Scientist: The target is 4-hydroxybenzoyl-CoA thioesterase from Eubacteriales.

Target sequence: MSEKIQYGIDPDEYVKNNPFMEYTNMKIEKISPECSEISMKITHGVTNLMGMVHGGMLYALADVVTGLTARADGKKYVTQSAHVNFIRNVSEGTVHAKGILVRRGRTITIVRSEVTDEKGNLLADVTVDMFCLGEK

Starting minibinder: MTITKEVDADDPDLELAIIRAYGRAIRYLYERGELDNPYDFDEDVSFSIDVWYDPDEGKYYAEVSAERRH

Predicted structure:
């Protein structure tokens, strides 16, 4: 059920069209225009010298999941601005990211991401303002 | 107590602008002795990053500040 086409987005095709997600083991858990969810199993390819997930990877999860929530309305978006807080890191297990709709306006859609470890500890907090480019 | 350092970077790619700004902030704090581990930010310091797009230049700008966690 959760792996089928949701809101016009096929998770398998979405990952194929975004090789970065495949290379980093990102998995789409849920797509919706209110709250989308993805996860990433931690592997050596996403960790730094000390075995912690690269900070850039924590943002990358937030970027992907907020984009899913914004685009679940069937429109095109580009990021106009963002605010990123890197709070804590993690060395093993699975990282989870939610993209939670804050506001969907005519021109600007605001989505917030909470990036957490398996225990629910907040690792990163991101808010993006996405500019609507119209349908397609 | 808060320690604030603003470092910026730009790139046509949003992710690279963020990564460059973050990396420069990390290096700056580490070289000054304000950060003990340049690979792990969950012990003493957290980072805030503001990002915006400049359509005239076709680039994203990122500014990073740091705050000591208590």
């Amino acid at each position: 059920m959760s792996e089928k086409i949701q809101y016009g987005i096929d998770p398998d095709e979405y990952v194929k069209n975004n090789p970065f997600m495949e290379y980093t083991n990102m998995k789409i858990e849920k797509i919706s225009p209110e709250c989308s969810e993805i996860s990433m199993k931690i592997t050596h390819g996403v960790t730094n010298l000390m075995g912690m997930v690269h900070g850039g990877m924590l943002y990358a999860l937030a970027d992907v999941v907020t984009g899913l929530t914004a685009r679940a309305d069937g429109k095109k978006y580009v990021t106009q601005s963002a605010h990123v807080n890197f709070i804590r890191n993690v060395s093993e297990g699975t990282v989870h990211a939610k993209g939670i709709l804050v506001r969907r306006g005519r021109t600007i859609t605001i989505v917030r991401s909470e990036v957490t470890d398996e225990k629910g500890n907040l690792l990163a907090d991101v808010t993006v303002d996405m500019f609507c480019l119209g349908e397609k | 107590m808060t320690i604030t350092k603003e470092v910026d970077a730009d790139d046509p790619d949003l992710e690279l602008a963020i990564i460059r700004a973050y990396g420069r902030a990390i290096r700056y704090l580490y070289e000054r002795g304000e950060l003990d581990n340049p690979y792990d930010f969950d012990e003493d310091v957290s980072f805030s990053i503001d990002v915006w797009y400049d359509p005239d230049e076709g680039k994203y700008y990122a500014e990073v500040s740091a705050e000591r966690r208590h």

Colleague: Every structure and every effect on binding here is computed, not measured.

Scientist: Binder Ser48 hydrogen-bonds to target Asn85, while binder Ile49 pairs backbones with target Val84 and rests against Phe86. What do S48T and I49Y do?

Colleague: This candidate greatly underperforms the start in silico, and no reliable binding pose emerges. Tyrosine may be too bulky at 49, though the mutations aren't separated. The start remains the best design so far.

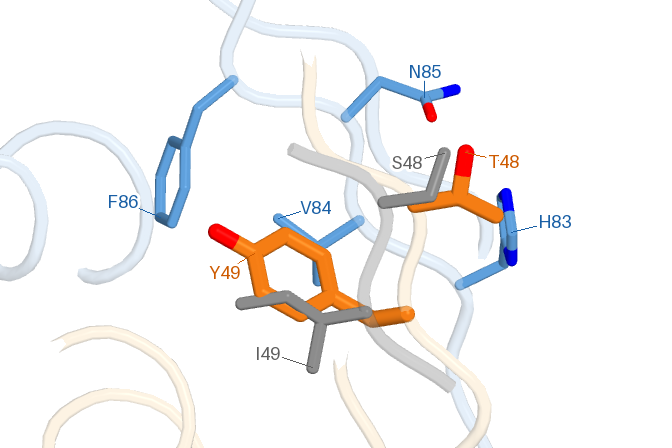
S48T and I49Y overlaid on the earlier pose near target His83 to Phe86, with old side chains gray, new ones orange and target residues blue. In every panel, a dashed line is a polar contact in that particular model; the text follows the consensus of the predictions, so the two can differ.

Scientist: What about L14Y? Leu14, in the binder's helix, touches target Tyr59 and Thr79.

Colleague: It underperforms in silico and is dropped. The binder's placement becomes uncertain, perhaps because a rigid ring won't fit leucine's space.

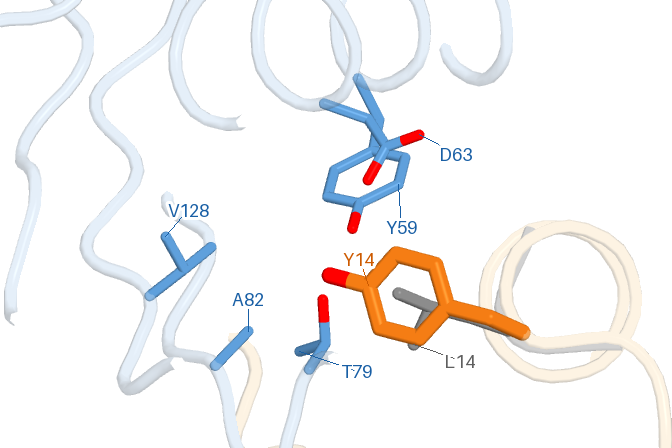
L14Y overlaid on the earlier pose near target Tyr59, Asp63 and Thr79.

Scientist: On the binder's second strand, Asp50 hydrogen-bonds to target His83, and Val51 meets target Ala82 through backbone pairing and packing. How do D50E and V51L fare?

Colleague: In silico they underperform the start, which stays. No dependable pose is predicted. Both keep their chemical class, so length or branching may matter here.

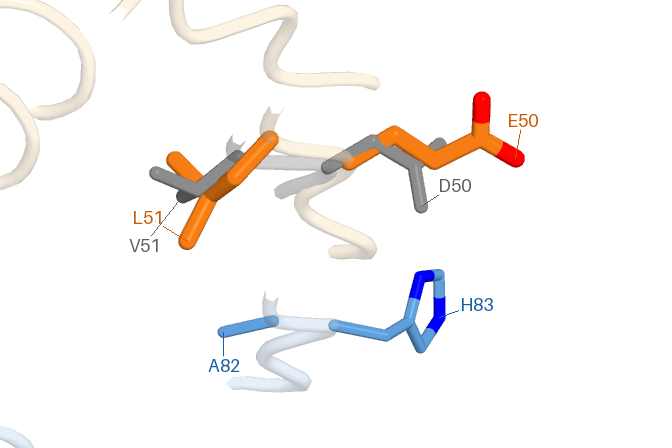
D50E and V51L overlaid on the earlier pose beside target Ala82 and His83.

Scientist: And F47I with V51I? Binder Phe47 pairs backbones with target Phe86 and packs against it, as binder Val51 does with target Ala82.

Colleague: The pair outperforms the start by a wide margin in silico, becoming the best design so far. Both isoleucines keep those contacts, and binder Ile51 also reaches target Tyr59. The helix gains contacts with target Phe20, Ala60 and Asp63, while some others fade. Beta-branched side chains suit strands and may steady the pairing, but neither mutation can take sole credit.

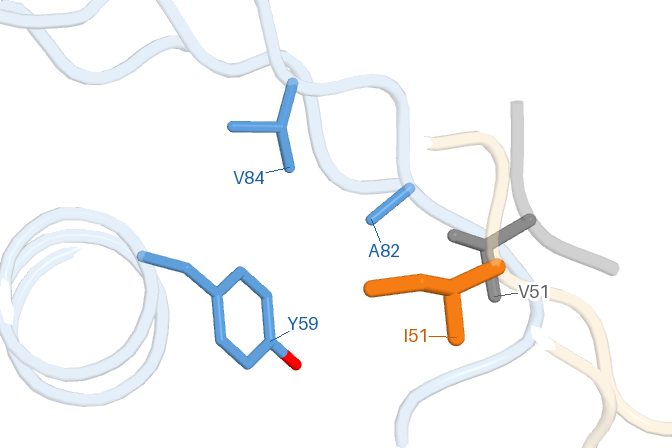
V51I beside target Tyr59, Ala82 and Val84.

Scientist: From there, what about I47N and S48A? Binder Ile47 sits against target Phe86, while binder Ser48 only grazes the target's strand.

Colleague: They underperform heavily in silico, so neither stays. The complex can't be modelled reliably. A polar asparagine plausibly makes a poor partner for that aromatic ring.

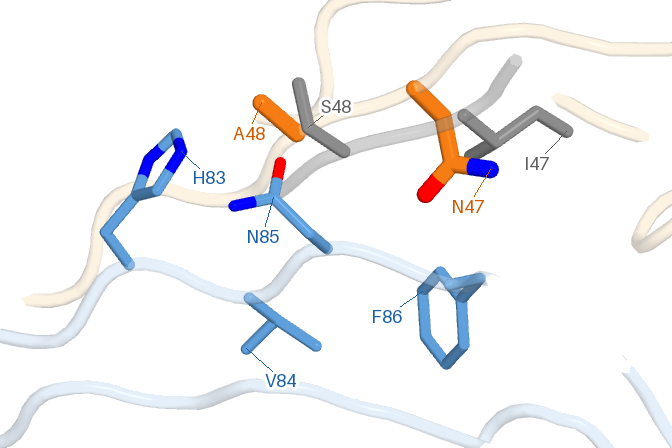
I47N and S48A overlaid on the earlier pose along target His83 to Phe86.

Scientist: Binder Ile18 contacts target Tyr59, and binder Asp50 touches and hydrogen-bonds to target His83. What happens with I18L and D50K?

Colleague: This candidate greatly underperforms the best design so far in silico and is discarded. Binder Leu18 still meets target Tyr59, but Lys50 finds no stable partner, and binder Asp40 loses hydrogen bonds to target Asn48 and Gly55. Those polar losses may be responsible.

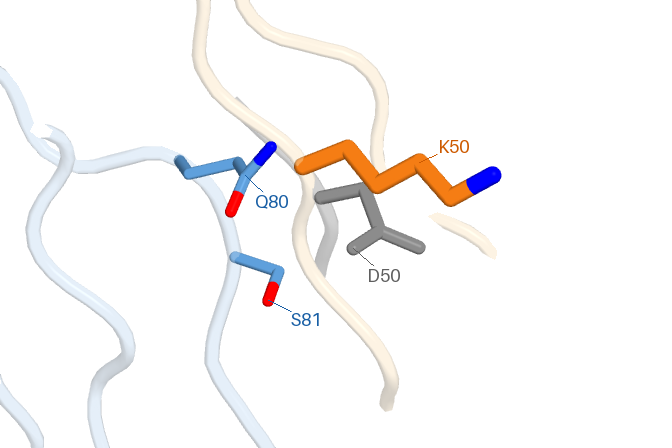
D50K near target Gln80 and Ser81, with the old binder overlaid on the new pose.

Scientist: How about L14P with I47M? The old side chains lie against target Thr79 and Phe86, respectively.

Colleague: In silico, the combination underperforms badly and isn't kept. Binder Pro14 hardly reaches the target, and Met47 keeps its backbone bond but loses the packing. Proline may also disturb the helix, since it lacks a backbone amide hydrogen.

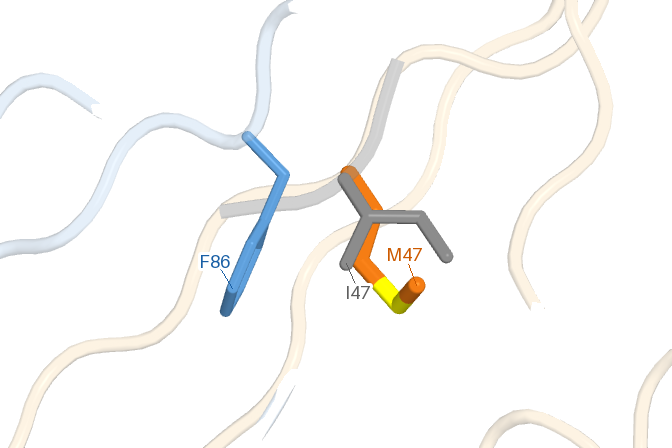
I47M beside target Phe86.

Scientist: Take I18P and Y39H. Binder Ile18 touches target Tyr59, and Tyr39, in a binder loop, rests on target Leu49 and Met50.

Colleague: They underperform by a large margin in silico and are set aside. Binder Pro18 retains its contact, His39 shifts to target Asn48, and binder Glu15 loses target Ala60 and Asp63. A distorted helix, reduced loop packing or both could explain it.

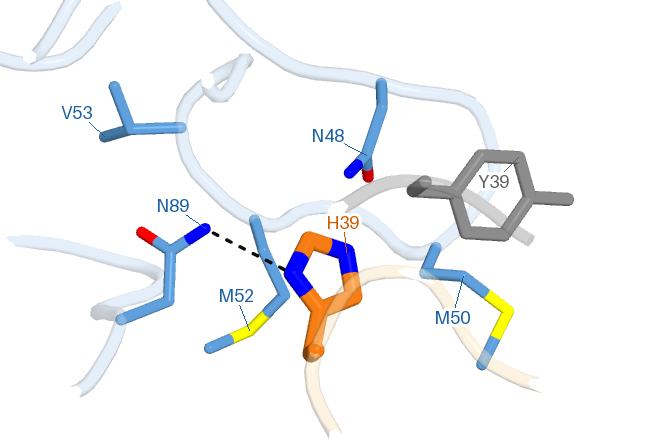
Y39H near target Asn48, Met50 and Asn89, with the old binder overlaid on the new pose.

Scientist: What of L14K and W52V? Binder Leu14 contacts target Thr79, while binder Trp52 just brushes target Gln80 and Ser81.

Colleague: The candidate strongly underperforms in silico, so it goes no further. Yet binder Lys14 forms a salt bridge with target Asp63 and a hydrogen bond to Thr79, while binder Val52 remains peripheral. The contacts don't explain the loss.

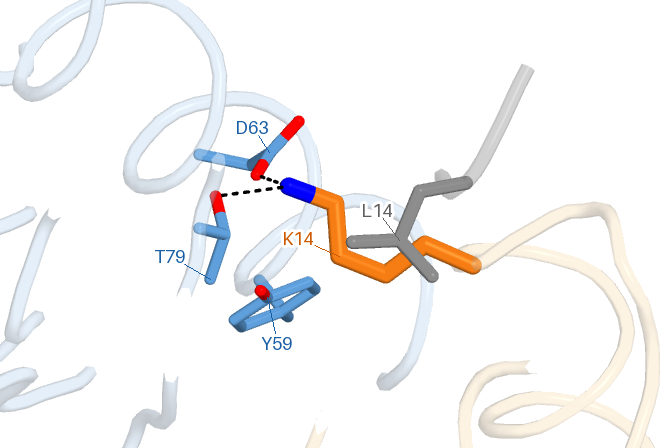
L14K among target Tyr59, Asp63 and Thr79.

Scientist: And I49M alone? Binder Ile49 packs against target Val84 and Phe86, pairing backbones with the former.

Colleague: It outperforms in silico and joins F47I and V51I in the best design so far. Binder Met49 keeps those contacts and adds target Tyr59. The helix gains contacts around target Gly56, although binder Asp40 loses hydrogen bonds. Methionine's flexible chain probably reaches across this hydrophobic patch in a way a rigid tyrosine might not.

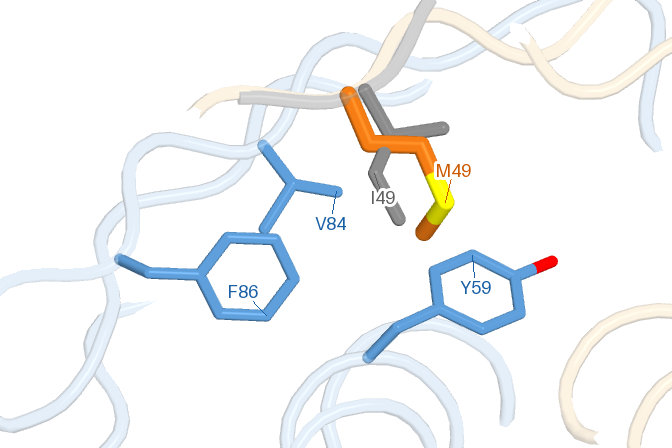
I49M among target Tyr59, Val84 and Phe86.

Scientist: Binder Glu15 touches target Phe20, Ala60, Val64 and the similarly charged Asp63. Binder Tyr22 covers target His54, Gly55, Gly56 and Phe86. What do E15F and Y22L give?

Colleague: A candidate that underperforms severely in silico and is dropped. Binder Phe15 meets target Tyr59, Ala60 and Asp63, but binder Leu22 keeps only target Gly55 and Phe86, and the helix loses contacts with target Phe20. Lost packing may outweigh any relief of charge repulsion.

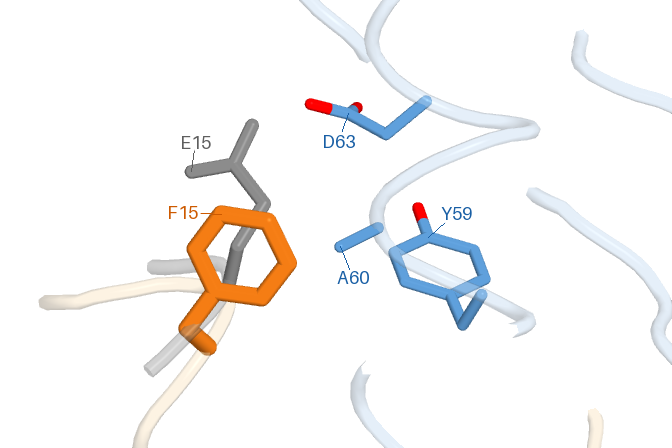
E15F near target Tyr59, Ala60 and Asp63, with the old binder overlaid on the new pose.

Scientist: Suppose that same glutamate takes E15D, together with L16W, where binder Leu16 touches target Phe20?

Colleague: In silico this outperforms the best design so far, and both mutations carry forward. Binder Trp16 spans target Phe20 and Thr24. Binder Asp15 keeps target Phe20 but remains near Asp63, so the like charges persist. The broader aromatic surface may supply the gain, though it isn't tested alone.

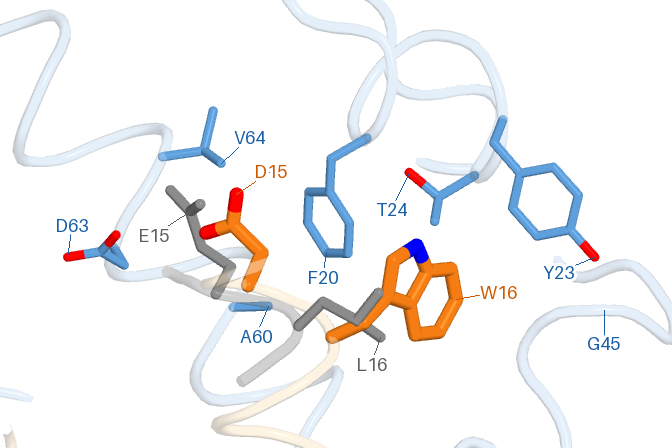
E15D and L16W near target Phe20, Thr24 and Asp63.

Scientist: Binder Ile19 nestles against target Phe20, Gly56 and Met57. What does I19N do?

Colleague: On its own it underperforms sharply in silico, so isoleucine stays. Binder Asn19 hydrogen-bonds to target His54 and the Gly56 backbone but gives up Phe20 and Met57. New hydrogen bonds apparently can't repay the lost hydrophobic packing and the cost of removing an amide from water.

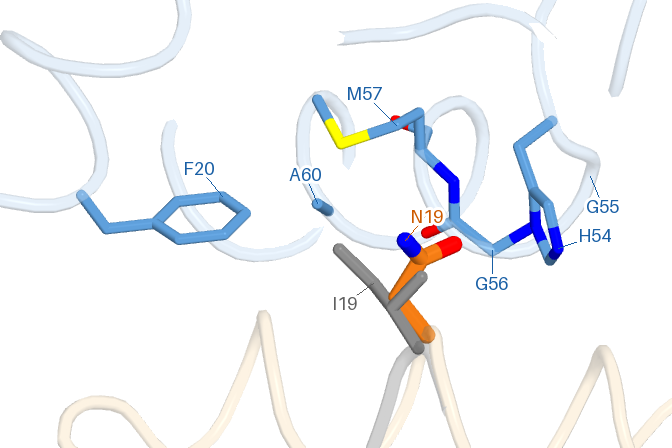
I19N among target Phe20, His54, Gly56 and Met57.

Scientist: And Y22M with Y53N? Binder Tyr22 lies over target Gly55, Gly56 and Phe86, while binder Tyr53 pairs backbones with target Gln80.

Colleague: Together they greatly underperform in silico, and both tyrosines remain. Binder Asn53 preserves the backbone bond, but Met22 loses target Gly55. A flat ring may cover the glycines best, consistent with leucine's reduced coverage there, though both candidates carry a second mutation.

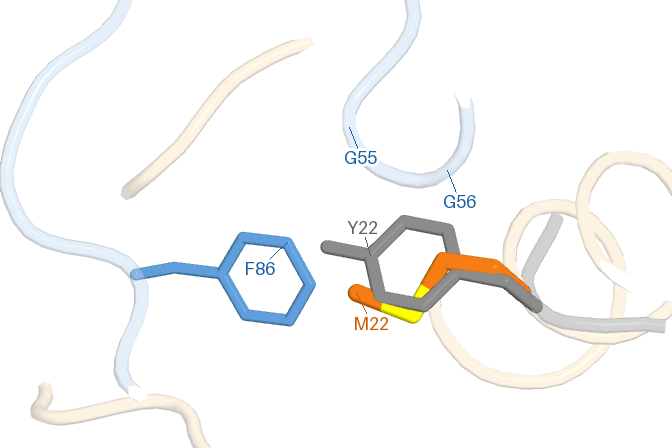
Y22M beside target Gly55, Gly56 and Phe86.

Scientist: What if I19N comes with I51F? Binder Ile19 contacts target Phe20, Gly56 and Met57, and binder Ile51 touches target Tyr59 while pairing with Ala82.

Colleague: That underperforms by a long way in silico and is discarded. No trustworthy pose results. I19N is already costly alone, so phenylalanine's share is unclear, though it may crowd the strand.

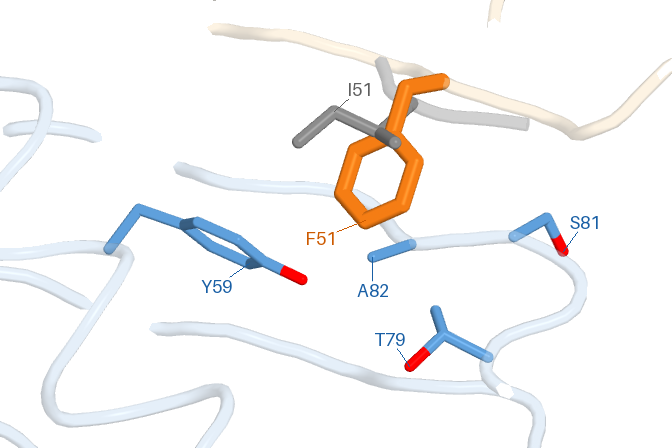
I51F near target Tyr59, Thr79, Ser81 and Ala82.

Scientist: Binder Leu29, in the helix, has no consistent target contact. How does L29F fare?

Colleague: It underperforms in silico, so leucine stays. Binder Phe29 has no lasting contact either, but contacts elsewhere shift, with some gained and packing on target Thr24, Met57 and Ile87 lost. The larger ring might alter how the helix sits within the binder.

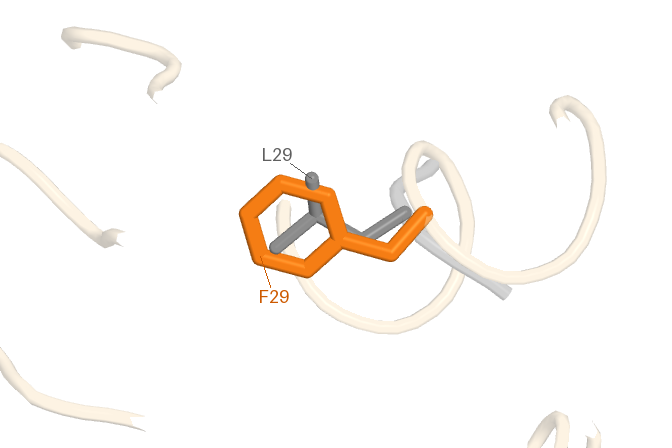
L29F, with no target residue near enough to draw.

Scientist: What about S48M? Binder Ser48 only skims target His83 to Phe86.

Colleague: The mutation underperforms in silico and is left out. Binder Met48 adds packing against target His83, so the contacts offer no clear reason.

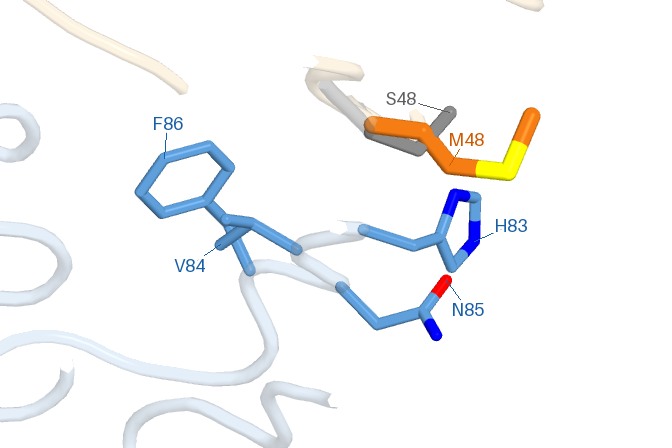
S48M alongside target His83, Val84, Asn85 and Phe86.

Scientist: And D15G with F41Y? Binder Asp15 touches target Phe20 near Asp63. Phe41, in the binder's loop, sits among target Leu58, Phe86, Ile87, Arg88 and Asn89.

Colleague: In silico this candidate heavily underperforms the best design so far, which stands. Binder Gly15 scarcely reaches target Phe20, and binder Tyr41 loses target Leu58 and Asn89. Glycine may loosen the helix, and the added hydroxyl may fit the pocket poorly.

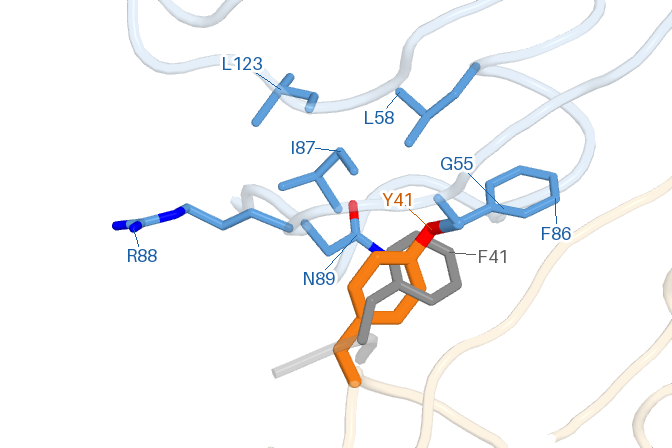
F41Y among target Leu58, Phe86, Ile87, Arg88 and Asn89.

Scientist: Which design is best overall?

Colleague: The one carrying E15D, L16W, F47I, I49M and V51I. It far outperforms the start in silico, with a confidently predicted interface.

Its sequence: MTITKEVDADDPDLDWAIIRAYGRAIRYLYERGELDNPYDFDEDVSISMDIWYDPDEGKYYAEVSAERRH

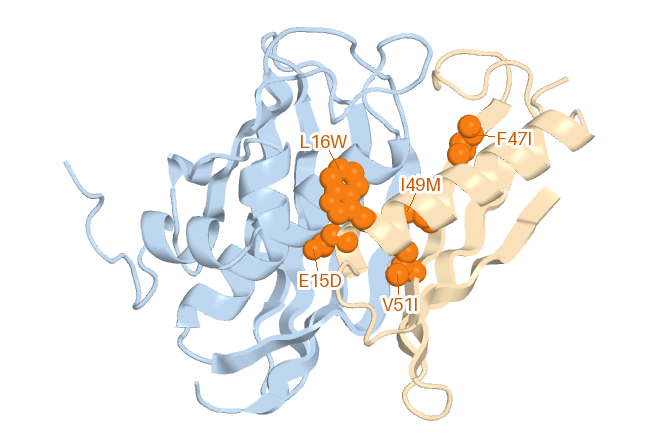
The final complex, with the target pale blue, the binder pale orange and side chains that differ from the start as orange spheres.

Scientist: So what does this target want from a binder?

Colleague: The predictions favor a strand that pairs backbones with target Gln80, Ala82, Val84 and Phe86. Along it, they favor binder isoleucines at 47 and 51 and a flexible methionine at 49, together covering target Tyr59 and Phe86, plus binder Asp50 to hydrogen-bond with target His83.

In the binder's helix, they favor hydrophobic Trp16 and Ile19 against target Phe20, Ile18 against target Tyr59, and Tyr22 over target Gly55 and Gly56. In its loop, they favor aromatic Tyr39 on target Leu49 and Met50, and Phe41 beside target Leu58 and Phe86.

They disfavor asparagine at binder position 19, aromatic rings at 14 and 29, and methionine at 48. Paired mutations also argue, less firmly, against proline or glycine in the helix, a polar side chain at 47, lysine at 50, and rings at 49 or 51. Overall, preserving hydrophobic fit appears to matter more for predicted binding than adding a hydrogen bond or salt bridge.